# Recognition of an Aha1-like domain by a helical minibinder

The target is an Activator of Hsp90 ATPase homologue 1/2-like C-terminal domain-containing protein from Planococcaceae, and the sequence shown may be one domain of it. The binder is a helical miniprotein of 94 residues.

Target: MRAEIIQDKQGYTATFSRTLAHTPQSVWQMLTDNQKLKQWFSELSVEDLKEGGTMRFDFEDGSYEELAILEYEEGSILGFEWWKDQVHFEVRSLNRDTQLLLIETIRQITPHTAKDLTGWHVCLDVIQARLDGAEIDRDQEWQKELPEYERLLDSLTGSLG

Starting binder: MERRRRSSSEAYAELFREARERFEALKREIRKVSDPEEAYRLKREFFENLIEEYDRLMKKSGFDRFHFHFSPFYRLFQEMFYELEDLIEERFSQ

Here is the predicted structure of the unmutated complex.
């Protein structure tokens, strides 16, 4: 399911919601255990898992960035800086399943925003595939979804061209 | 041909240096503009062209498409984008 995007006076909020046939604990481990994180986001890791702690993003050229953890509740909430924006993961129990929310707050729509949202969409697809023990072609998912996010953002901001 | 395959890391470094130089020139140009609509047009054009150059580099280099939206380019892109927005707002929002 694609993100729902709402404009407010401080920018935009993009909300991704997935229902996963897995326990809240197993979903939470995909977000907070570095070996699990590598399965869907190899550059991202937890450096200090607590409110006021740190996520780490490693770049291909050997440099890295530290991203402050802004919100933390063990087993349910992990929110951190995403450069000038913010991302917030929330894990909720849902009867037989688990709801995983990914919420990104965005100051402005940029020419890069569609790629950022597509990236998070594909990350969530990979999380589900890994939990299900299924294979996924990330490049194929990206090629499918990027035009859809471009269209979605065009409808919010009018034509770019 | 060999240079194309070996140049991905070097190509990124070159792109970053060139982007910084062009960004400084763009800031100087925007300070001369009197019409805010023209300032925002110049901003949009700059970042759209930069994205296109980055996309061509990613495609040519063979780097995993999963990573190109979260590369060092994204950090540079966001820093410049918001810096320029602040400049335009300061100049025209007296």
């Amino acid at each position: 399911m694609r993100a729902e995007i709402i404009q407010d006076k401080q920018g935009y909020t993009a909300t991704f919601s997935r229902t996963l046939a897995h326990t809240p604990q197993s979903v939470w481990q995909m977000l907070t255990d570095n070996q699990k994180l590598k399965q869907w986001f190899s550059e991202l890791s937890v450096e200090d898992l607590k409110e006021g702690g740190t996520m780490r993003f490693d770049f291909e050229d050997g440099s890295y960035e530290e991203l402050a953890i802004l919100e933390y509740e063990e087993g349910s909430i992990l929110g951190f800086e995403w450069w000038k924006d913010q991302v917030h993961f929330e894990v909720r129990s849902l009867n037989r399943d688990t709801q995983l929310l990914l919420i990104e707050t965005i100051r402005q729509i940029t020419p890069h925003t569609a790629k950022d949202l597509t990236g998070w969409h594909v990350c969530l697809d990979v999380i589900q595939a890994r939990l299900d023990g299924a294979e996924i072609d990330r490049d194929q998912e990206w090629q499918k979804e990027l035009p859809e996010y471009e269209r979605l953002l065009d409808s919010l901001t009018g034509s770019l061209g | 041909m060999e240079r194309r395959r070996r140049s991905s890391s070097e190509a990124y470094a070159e792109l970053f240096r060139e982007a910084r130089e062009r960004f400084e020139a763009l800031k100087r140009e925007i300070r001369k503009v009197s019409d805010p609509e023209e300032a925002y047009r110049l901003k949009r054009e700059f970042f759209e062209n930069l994205i296109e150059e980055y996309d061509r580099l990613m495609k040519k280099s063979g780097f995993d498409r999963f990573h190109f939206h979260f590369s060092p380019f994204y950090r540079l892109f966001q820093e410049m984008f918001y810096e320029l927005e602040d400049l335009i707002e300061e100049r025209f929002s007296q």

The target's site combines strands bearing Phe57, Phe59, Glu65 and Trp82, helices bearing His112, Lys115, Asp139 and Trp142, and loops bearing Glu43, Glu60, Trp83, Gln108 and Pro111. The binder approaches mainly with its third helix, supported by its second helix and the loop between them.

Every structure and change in binding described here is computed, and none is measured. Each mutant is made from the running best, initially the starting binder, and compared with it.

## The third helix at target Trp83

For R75V, the prediction is reduced binding. Binder Arg75 lies against target Phe59 and Trp83 and forms a salt bridge with target Glu65, so it serves as both a hydrocarbon chain and a charge. The valine mutant cannot be placed reliably on the target. Loss of the charge pair is a plausible cause, and the substitution is dropped.

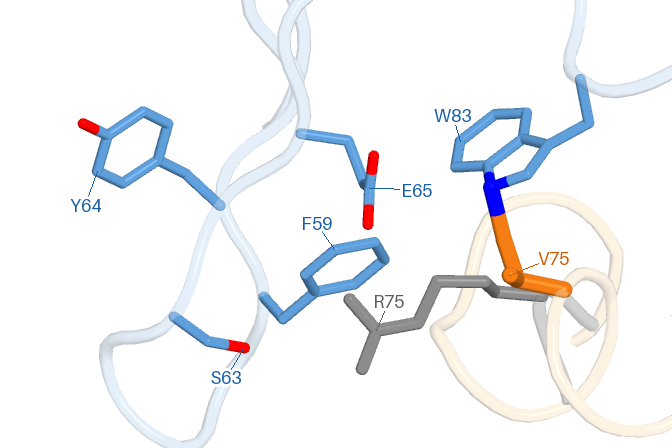
R75V near target Phe59, Glu65 and Trp83, with the old side chain in gray, the new one in orange and target residues in blue. Only one of the repeated predictions is pictured each time, with dashes for its possible hydrogen bonds; the text follows the consensus of the predictions, so the two can differ.

The predicted effect of Y74Q on binding is negative. Binder Tyr74 rests against target Trp83 and His112, whereas the glutamine mutant has no dependable bound structure. Glutamine can form hydrogen bonds but offers no flat ring, which these aromatic neighbors probably favor. Tyrosine stays.

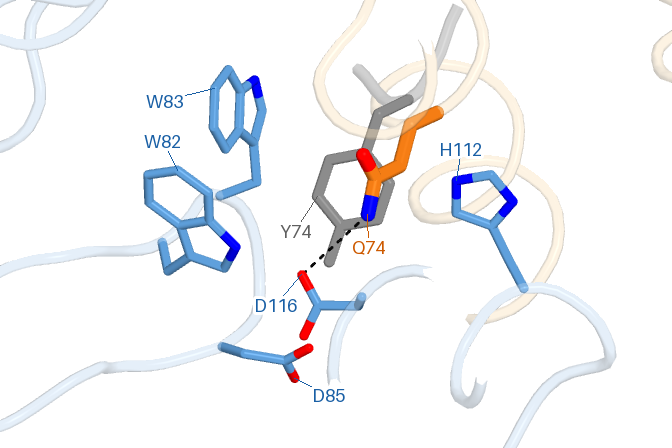
Y74Q near target Trp82, Trp83, His112 and Asp116.

## The connecting loop and its surroundings

With R65Y, the computed outcome for engagement of the target is an improvement. Arg65, in the binder's loop, touches target Trp142 and pairs with target Asp139. Tyrosine gives up the salt bridge but keeps the tryptophan contact, and binder Tyr82 gains a hydrogen bond to the backbone of target Gln108. A rigid ring may suit Trp142 better than a flexible charged chain does. This mutant becomes the running best.

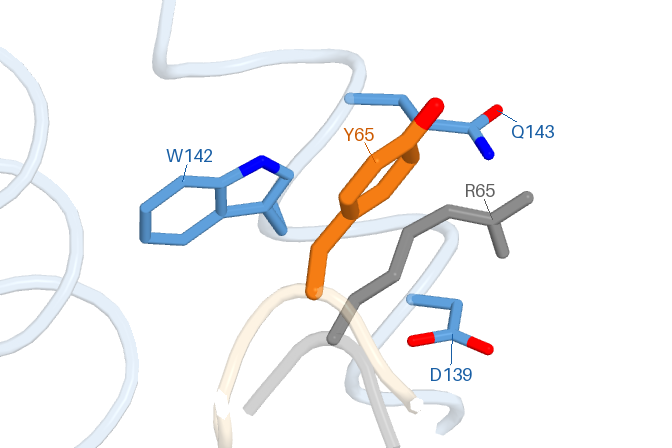
R65Y near target Asp139, Trp142 and Gln143.

For F47G/F66M/E79K, the modelled verdict is unfavorable. In the running best, binder Phe47 covers target Pro111, binder Phe66 sits against target Gly119, Cys123 and Arg138, and binder Glu79 has no consistent partner. The mutant's placement is uncertain. Removing two rings and putting glycine into a helix could cost both packing and stability, but no single substitution can be blamed. The set is discarded.

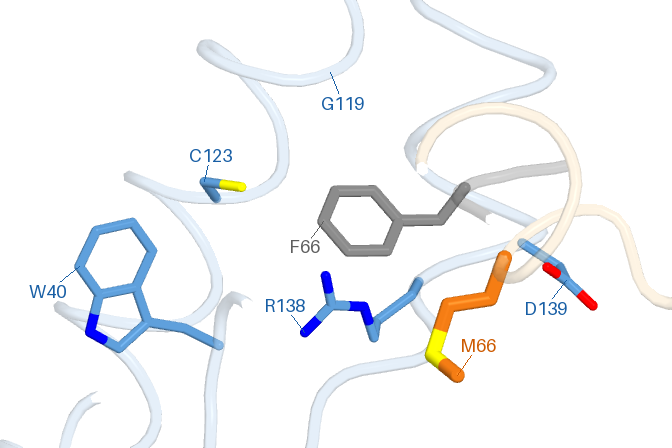
F66M near target Gly119, Cys123 and Arg138.

The F63K mutant is predicted to bind about as well as the running best. Phe63, in the binder's loop, leans on target Glu60. Lysine turns this contact into a salt bridge, while binder Ser8 loses its hydrogen bond to the same glutamate. One polar interaction may simply replace another, and the substitution is not kept.

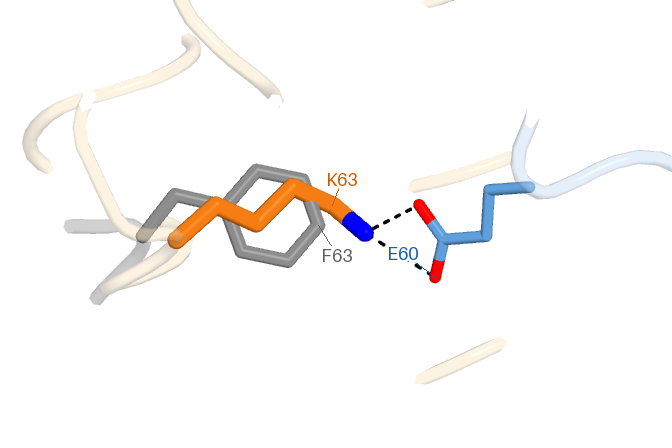
F63K beside target Glu60.

## The loops bearing target Pro111 and Glu60

E48A/F81V is expected to reduce binding. Binder Glu48 lies against target Pro111, which alanine scarcely reaches. Binder Phe81 spans target Gln108 and Thr110, but valine retains only Thr110. New hydrogen bonds elsewhere, including one from binder Lys43 to target Gln108, apparently fail to make up for the thinner coverage of this loop. Neither substitution is kept.

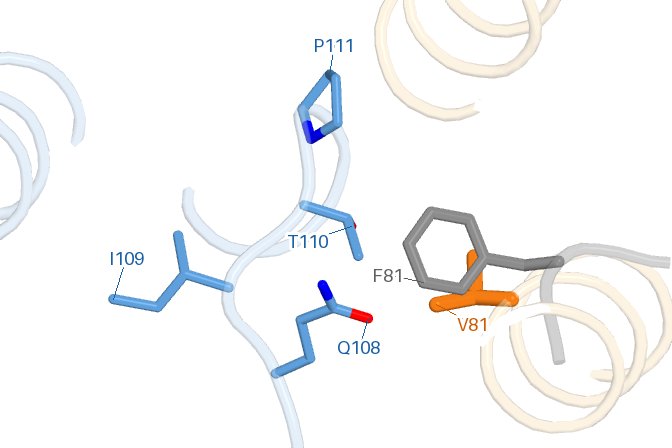
F81V near target Gln108, Thr110 and Pro111.

The computed effect of E48L/F68R/F77N on binding is strongly negative. Before the change, binder Glu48 touches target Pro111, binder Phe68 touches target Lys115, and binder Phe77 covers target Thr110, Pro111 and His112. Afterward, no trustworthy bound arrangement emerges. Asparagine is a small, polar replacement for a ring with so broad a contact, and arginine could repel target Lys115, though neither explanation is tested alone. The mutant is discarded.

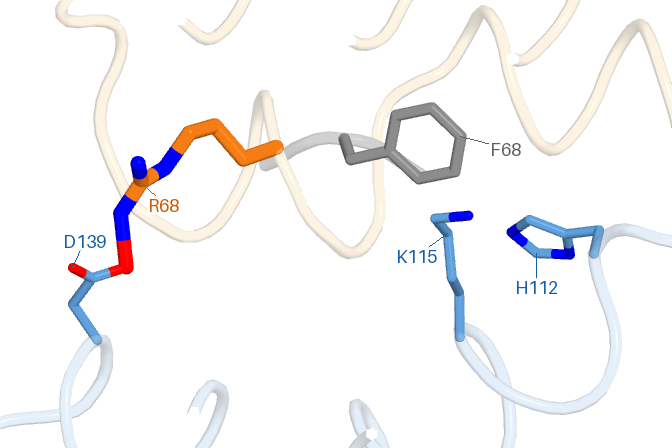
F68R near target His112, Lys115 and Asp139.

With F47L/R75V/Y82W, the predicted outcome is a loss. Binder Leu47 does not maintain the phenylalanine's contact with target Pro111. Binder Val75 still meets target Phe59 and Trp83 but leaves target Glu65 without the arginine's salt bridge. The tryptophan at binder position 82 keeps target Lys84 and Arg107, yet loses the tyrosine's packing and backbone hydrogen bond at target Gln108. These losses probably add up, and the running best stands.

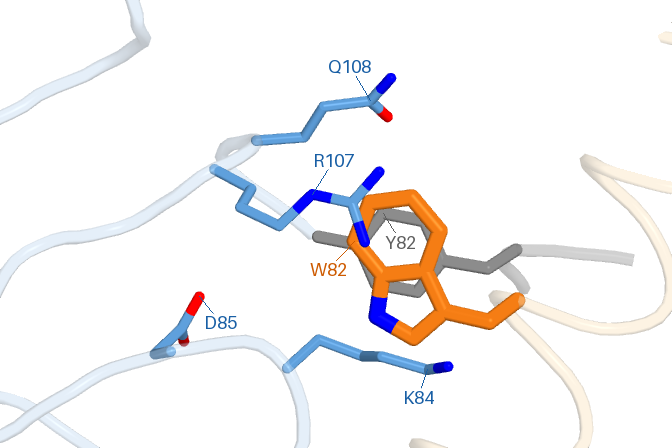
Y82W near target Lys84, Arg107 and Gln108.

For R4N/F68K, the modelled binding verdict is neutral. Binder position 4 has no lasting contact as either arginine or asparagine. At binder position 68, the phenylalanine's contact with target Lys115 gives way to a lysine salt bridge with target Glu60. Other contacts shift in both directions: binder Tyr74 gains target Asp116, while binder Phe66 loses target Arg138. The exchanges appear to balance, and the pair is not adopted.

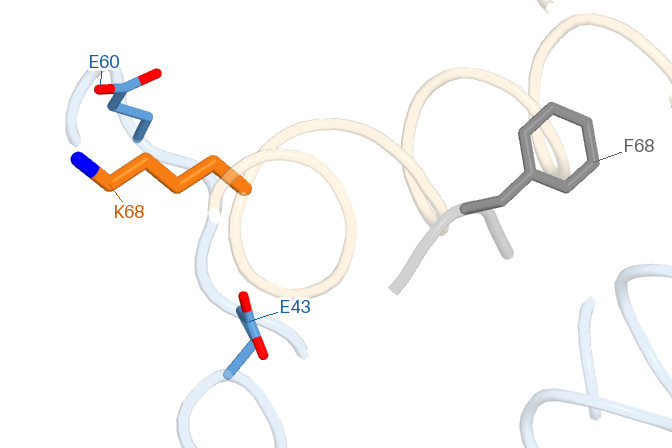
F68K near target Glu43 and Glu60, with the old binder laid onto the new pose.

## From target Glu65 to Pro111

The R75A/E79K/F81W mutant is predicted to be a better binder than the running best. Binder Ala75 preserves the contacts with target Phe59 and Trp83 but cannot pair with target Glu65. Binder Lys79, replacing an unengaged glutamate, takes over that salt bridge from one helical turn away. Binder Trp81 keeps target Thr110, reaches Pro111 and forms a hydrogen bond with Gln108, which phenylalanine's side chain cannot do. Binder Tyr74 and Gln78 also gain hydrogen bonds, to target Trp82 and Asp85 respectively.

The comparison with R75V suggests that the arginine is dispensable when another residue supplies its charge. The individual contributions remain unresolved, and all three substitutions are carried forward.

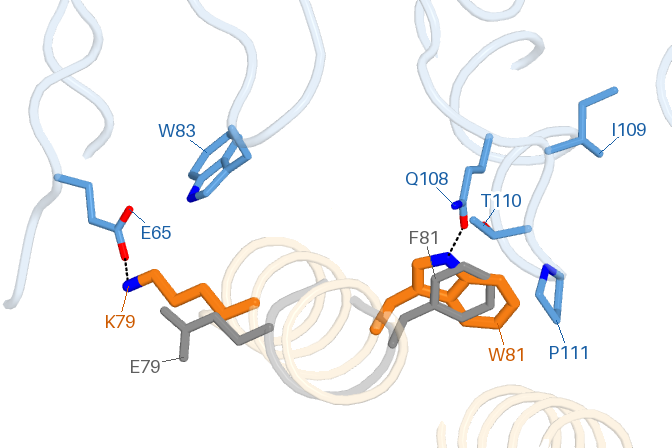
F81W and E79K near target Glu65, Trp83, Gln108, Thr110 and Pro111.

For R44D, the prediction is weaker binding. Arg44, on the binder's second helix, reaches target Pro111, and the shorter aspartate does not hold this contact. Binder Glu48 also loses target Pro111, and binder Ile51 loses target His112. The arginine's long chain may help seat this helix, so it stays.

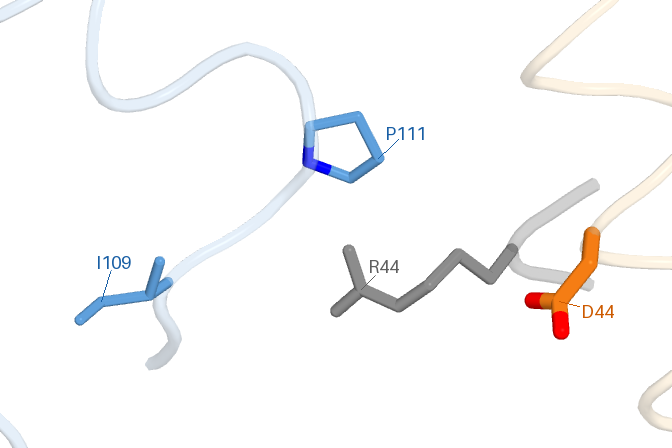
R44D near target Ile109 and Pro111.

## The target's tryptophans

The predicted effect of Y65W on binding is neutral. Tyrosine and tryptophan at this binder position both rest against target Trp142. The larger ring finds no additional partner, which suggests that extra aromatic area has little to offer here. Tyrosine is retained.

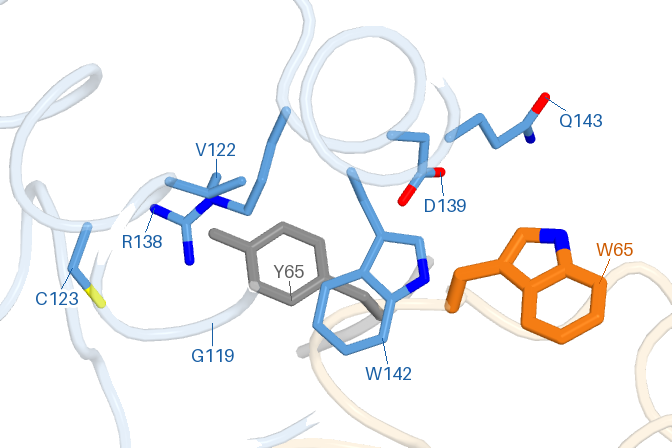
Y65W near target Arg138, Asp139 and Trp142.

With Y65F/Y74H/Q78A, the computed outcome for engagement is a loss. Binder Phe65 keeps target Trp142 and adds a backbone hydrogen bond to target Asp139. Binder His74 preserves the tyrosine's hydrogen bonds to target Trp82 and Asp116 and adds one to His112, but no longer touches Trp83. Binder Ala78 still meets target Trp83 while forfeiting the glutamine's hydrogen bond to target Asp85. The smaller side chains may fit this region less closely despite the new hydrogen bonds, although the contacts do not settle the cause. The set is dropped.

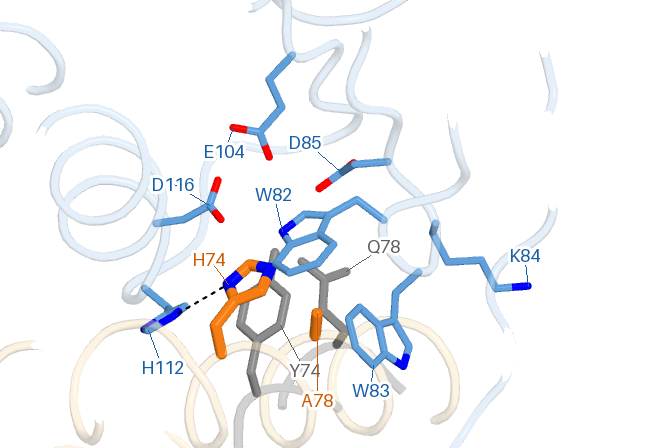
Y74H and Q78A near target Trp82, Trp83, Asp85, His112 and Asp116.

For D55Y/A75Y/K79T, the modelled verdict is strongly unfavorable. Binder Tyr55 loses the aspartate's salt bridge with target Lys115, and binder Thr79 exchanges the bridge to target Glu65 for a hydrogen bond to Trp83. Binder Tyr75 reaches much farther than alanine, touching target Phe57, Trp82, Trp83 and His112 and bonding to Asp116. Meanwhile, binder Tyr74 loses its hold on target Trp82 and Trp83. The new ring seems to compete with its neighbor just as the charge pairs disappear. None of the substitutions is kept.

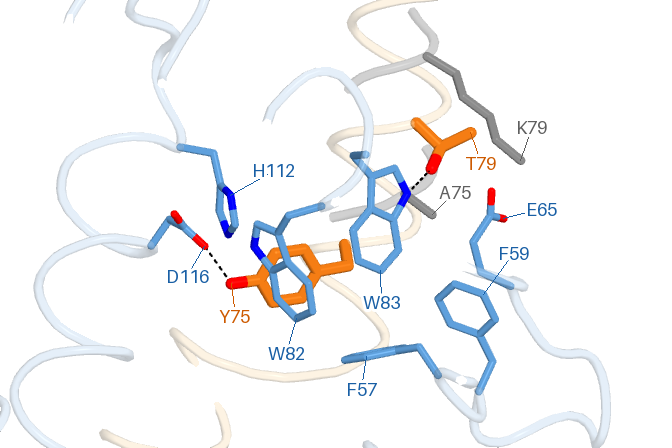
A75Y and K79T near target Phe57, Glu65, Trp82, Trp83 and Asp116.

## The acidic loops at target Glu60 and Glu43

The P72I mutant is expected to bind better than the running best. Binder Pro72 touches target Phe59, whereas isoleucine lies against target Glu60. Salt bridges appear between binder Arg20 and target Asp61 and between binder Asp64 and target Arg138, although binder Tyr74 loses contact with target Trp83 and His112. Replacing proline restores a backbone NH in the third helix, so the gain may reflect a reseated helix as well as the new side chain. P72I is carried forward.

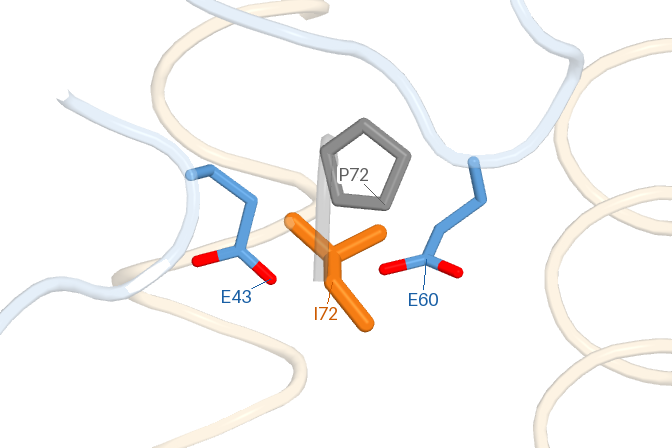
P72I near target Glu43 and Glu60, with the old binder laid onto the new pose.

For F68H/D86E, the prediction is enhanced binding. Binder Phe68 by now has no regular partner, but histidine lies against target Glu43 and forms a hydrogen bond with it. Binder Glu86 only grazes target Lys84, with which the aspartate formed a salt bridge. Binder Phe66, His67 and Phe70 gain contacts with target Asp139, Arg138 and His112 respectively, while the bridge from binder Asp64 to target Arg138 is lost. A polar ring plausibly suits the acidic loop, but the pair's effects cannot be separated. Both substitutions are kept.

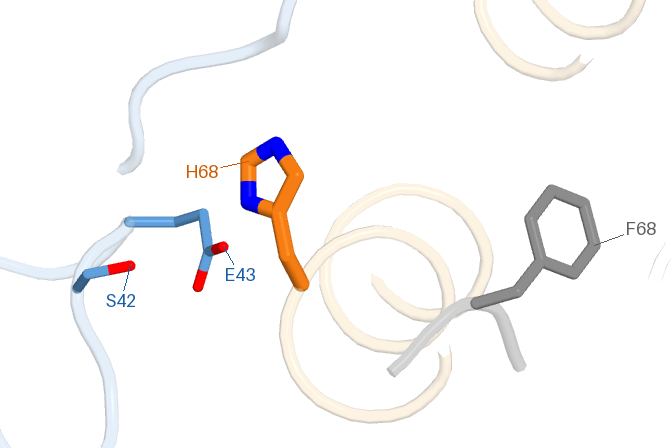
F68H near target Ser42 and Glu43, with the old binder laid onto the new pose.

## The complex as a whole

The best design overall carries R65Y/F68H/P72I/R75A/E79K/F81W/D86E. It is predicted to bind far better than the starting binder, and its interface is modelled with confidence.

Final binder: MERRRRSSSEAYAELFREARERFEALKREIRKVSDPEEAYRLKREFFENLIEEYDRLMKKSGFDYFHHHFSIFYALFQKMWYELEELIEERFSQ

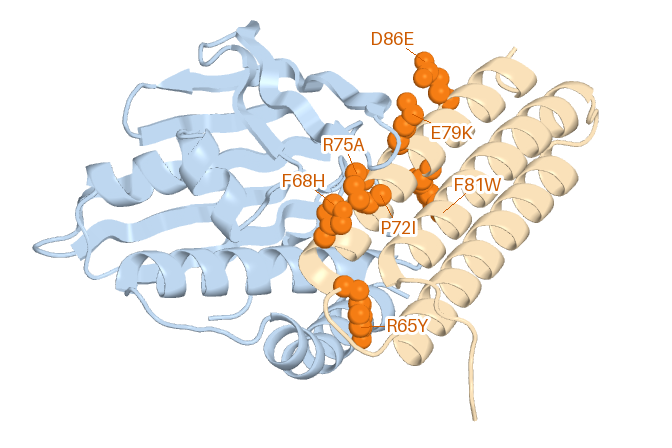
The whole final complex, with the target in pale blue, the binder in pale orange and side chains that differ from the start as orange spheres.

## What this target wants from a binder

The predictions favor a helix that lays aromatic and nonpolar side chains along the site and also satisfies its polar groups. At the center, binder Tyr74 supplies both a ring and a hydroxyl, forming hydrogen bonds with target Trp82, Glu104 and Trp120 in the final model. Binder Ile72 and the small Ala75 meet target Phe57 and Phe59, while binder Gln78 bonds to target Asp85.

The target loop from Gln108 to Pro111 appears to favor broad rings, supplied by binder Phe77, Trp81 and Tyr82. At the opposite end, tyrosine is preferred to arginine at binder position 65, although it is binder Met58 and Phe66 that cover target Trp142 in the final model.

Around these contacts, the favored design pairs binder Lys79 with target Glu65, binder Asp55 with target Lys115, and binder Arg20 with target Glu60 and Asp61. Binder His68 provides a polar partner for target Glu43.

Single substitutions argue against glutamine at binder position 74, aspartate at 44 and proline at 72, and against removing Arg75 without another partner for target Glu65. Combined substitutions warn, less specifically, against shrinking the binder's rings at 77 and 81 or crowding Tyr74 with a bulky residue at 75. An added salt bridge or a larger ring does not by itself ensure better predicted binding, so each is best judged together with the contacts it displaces.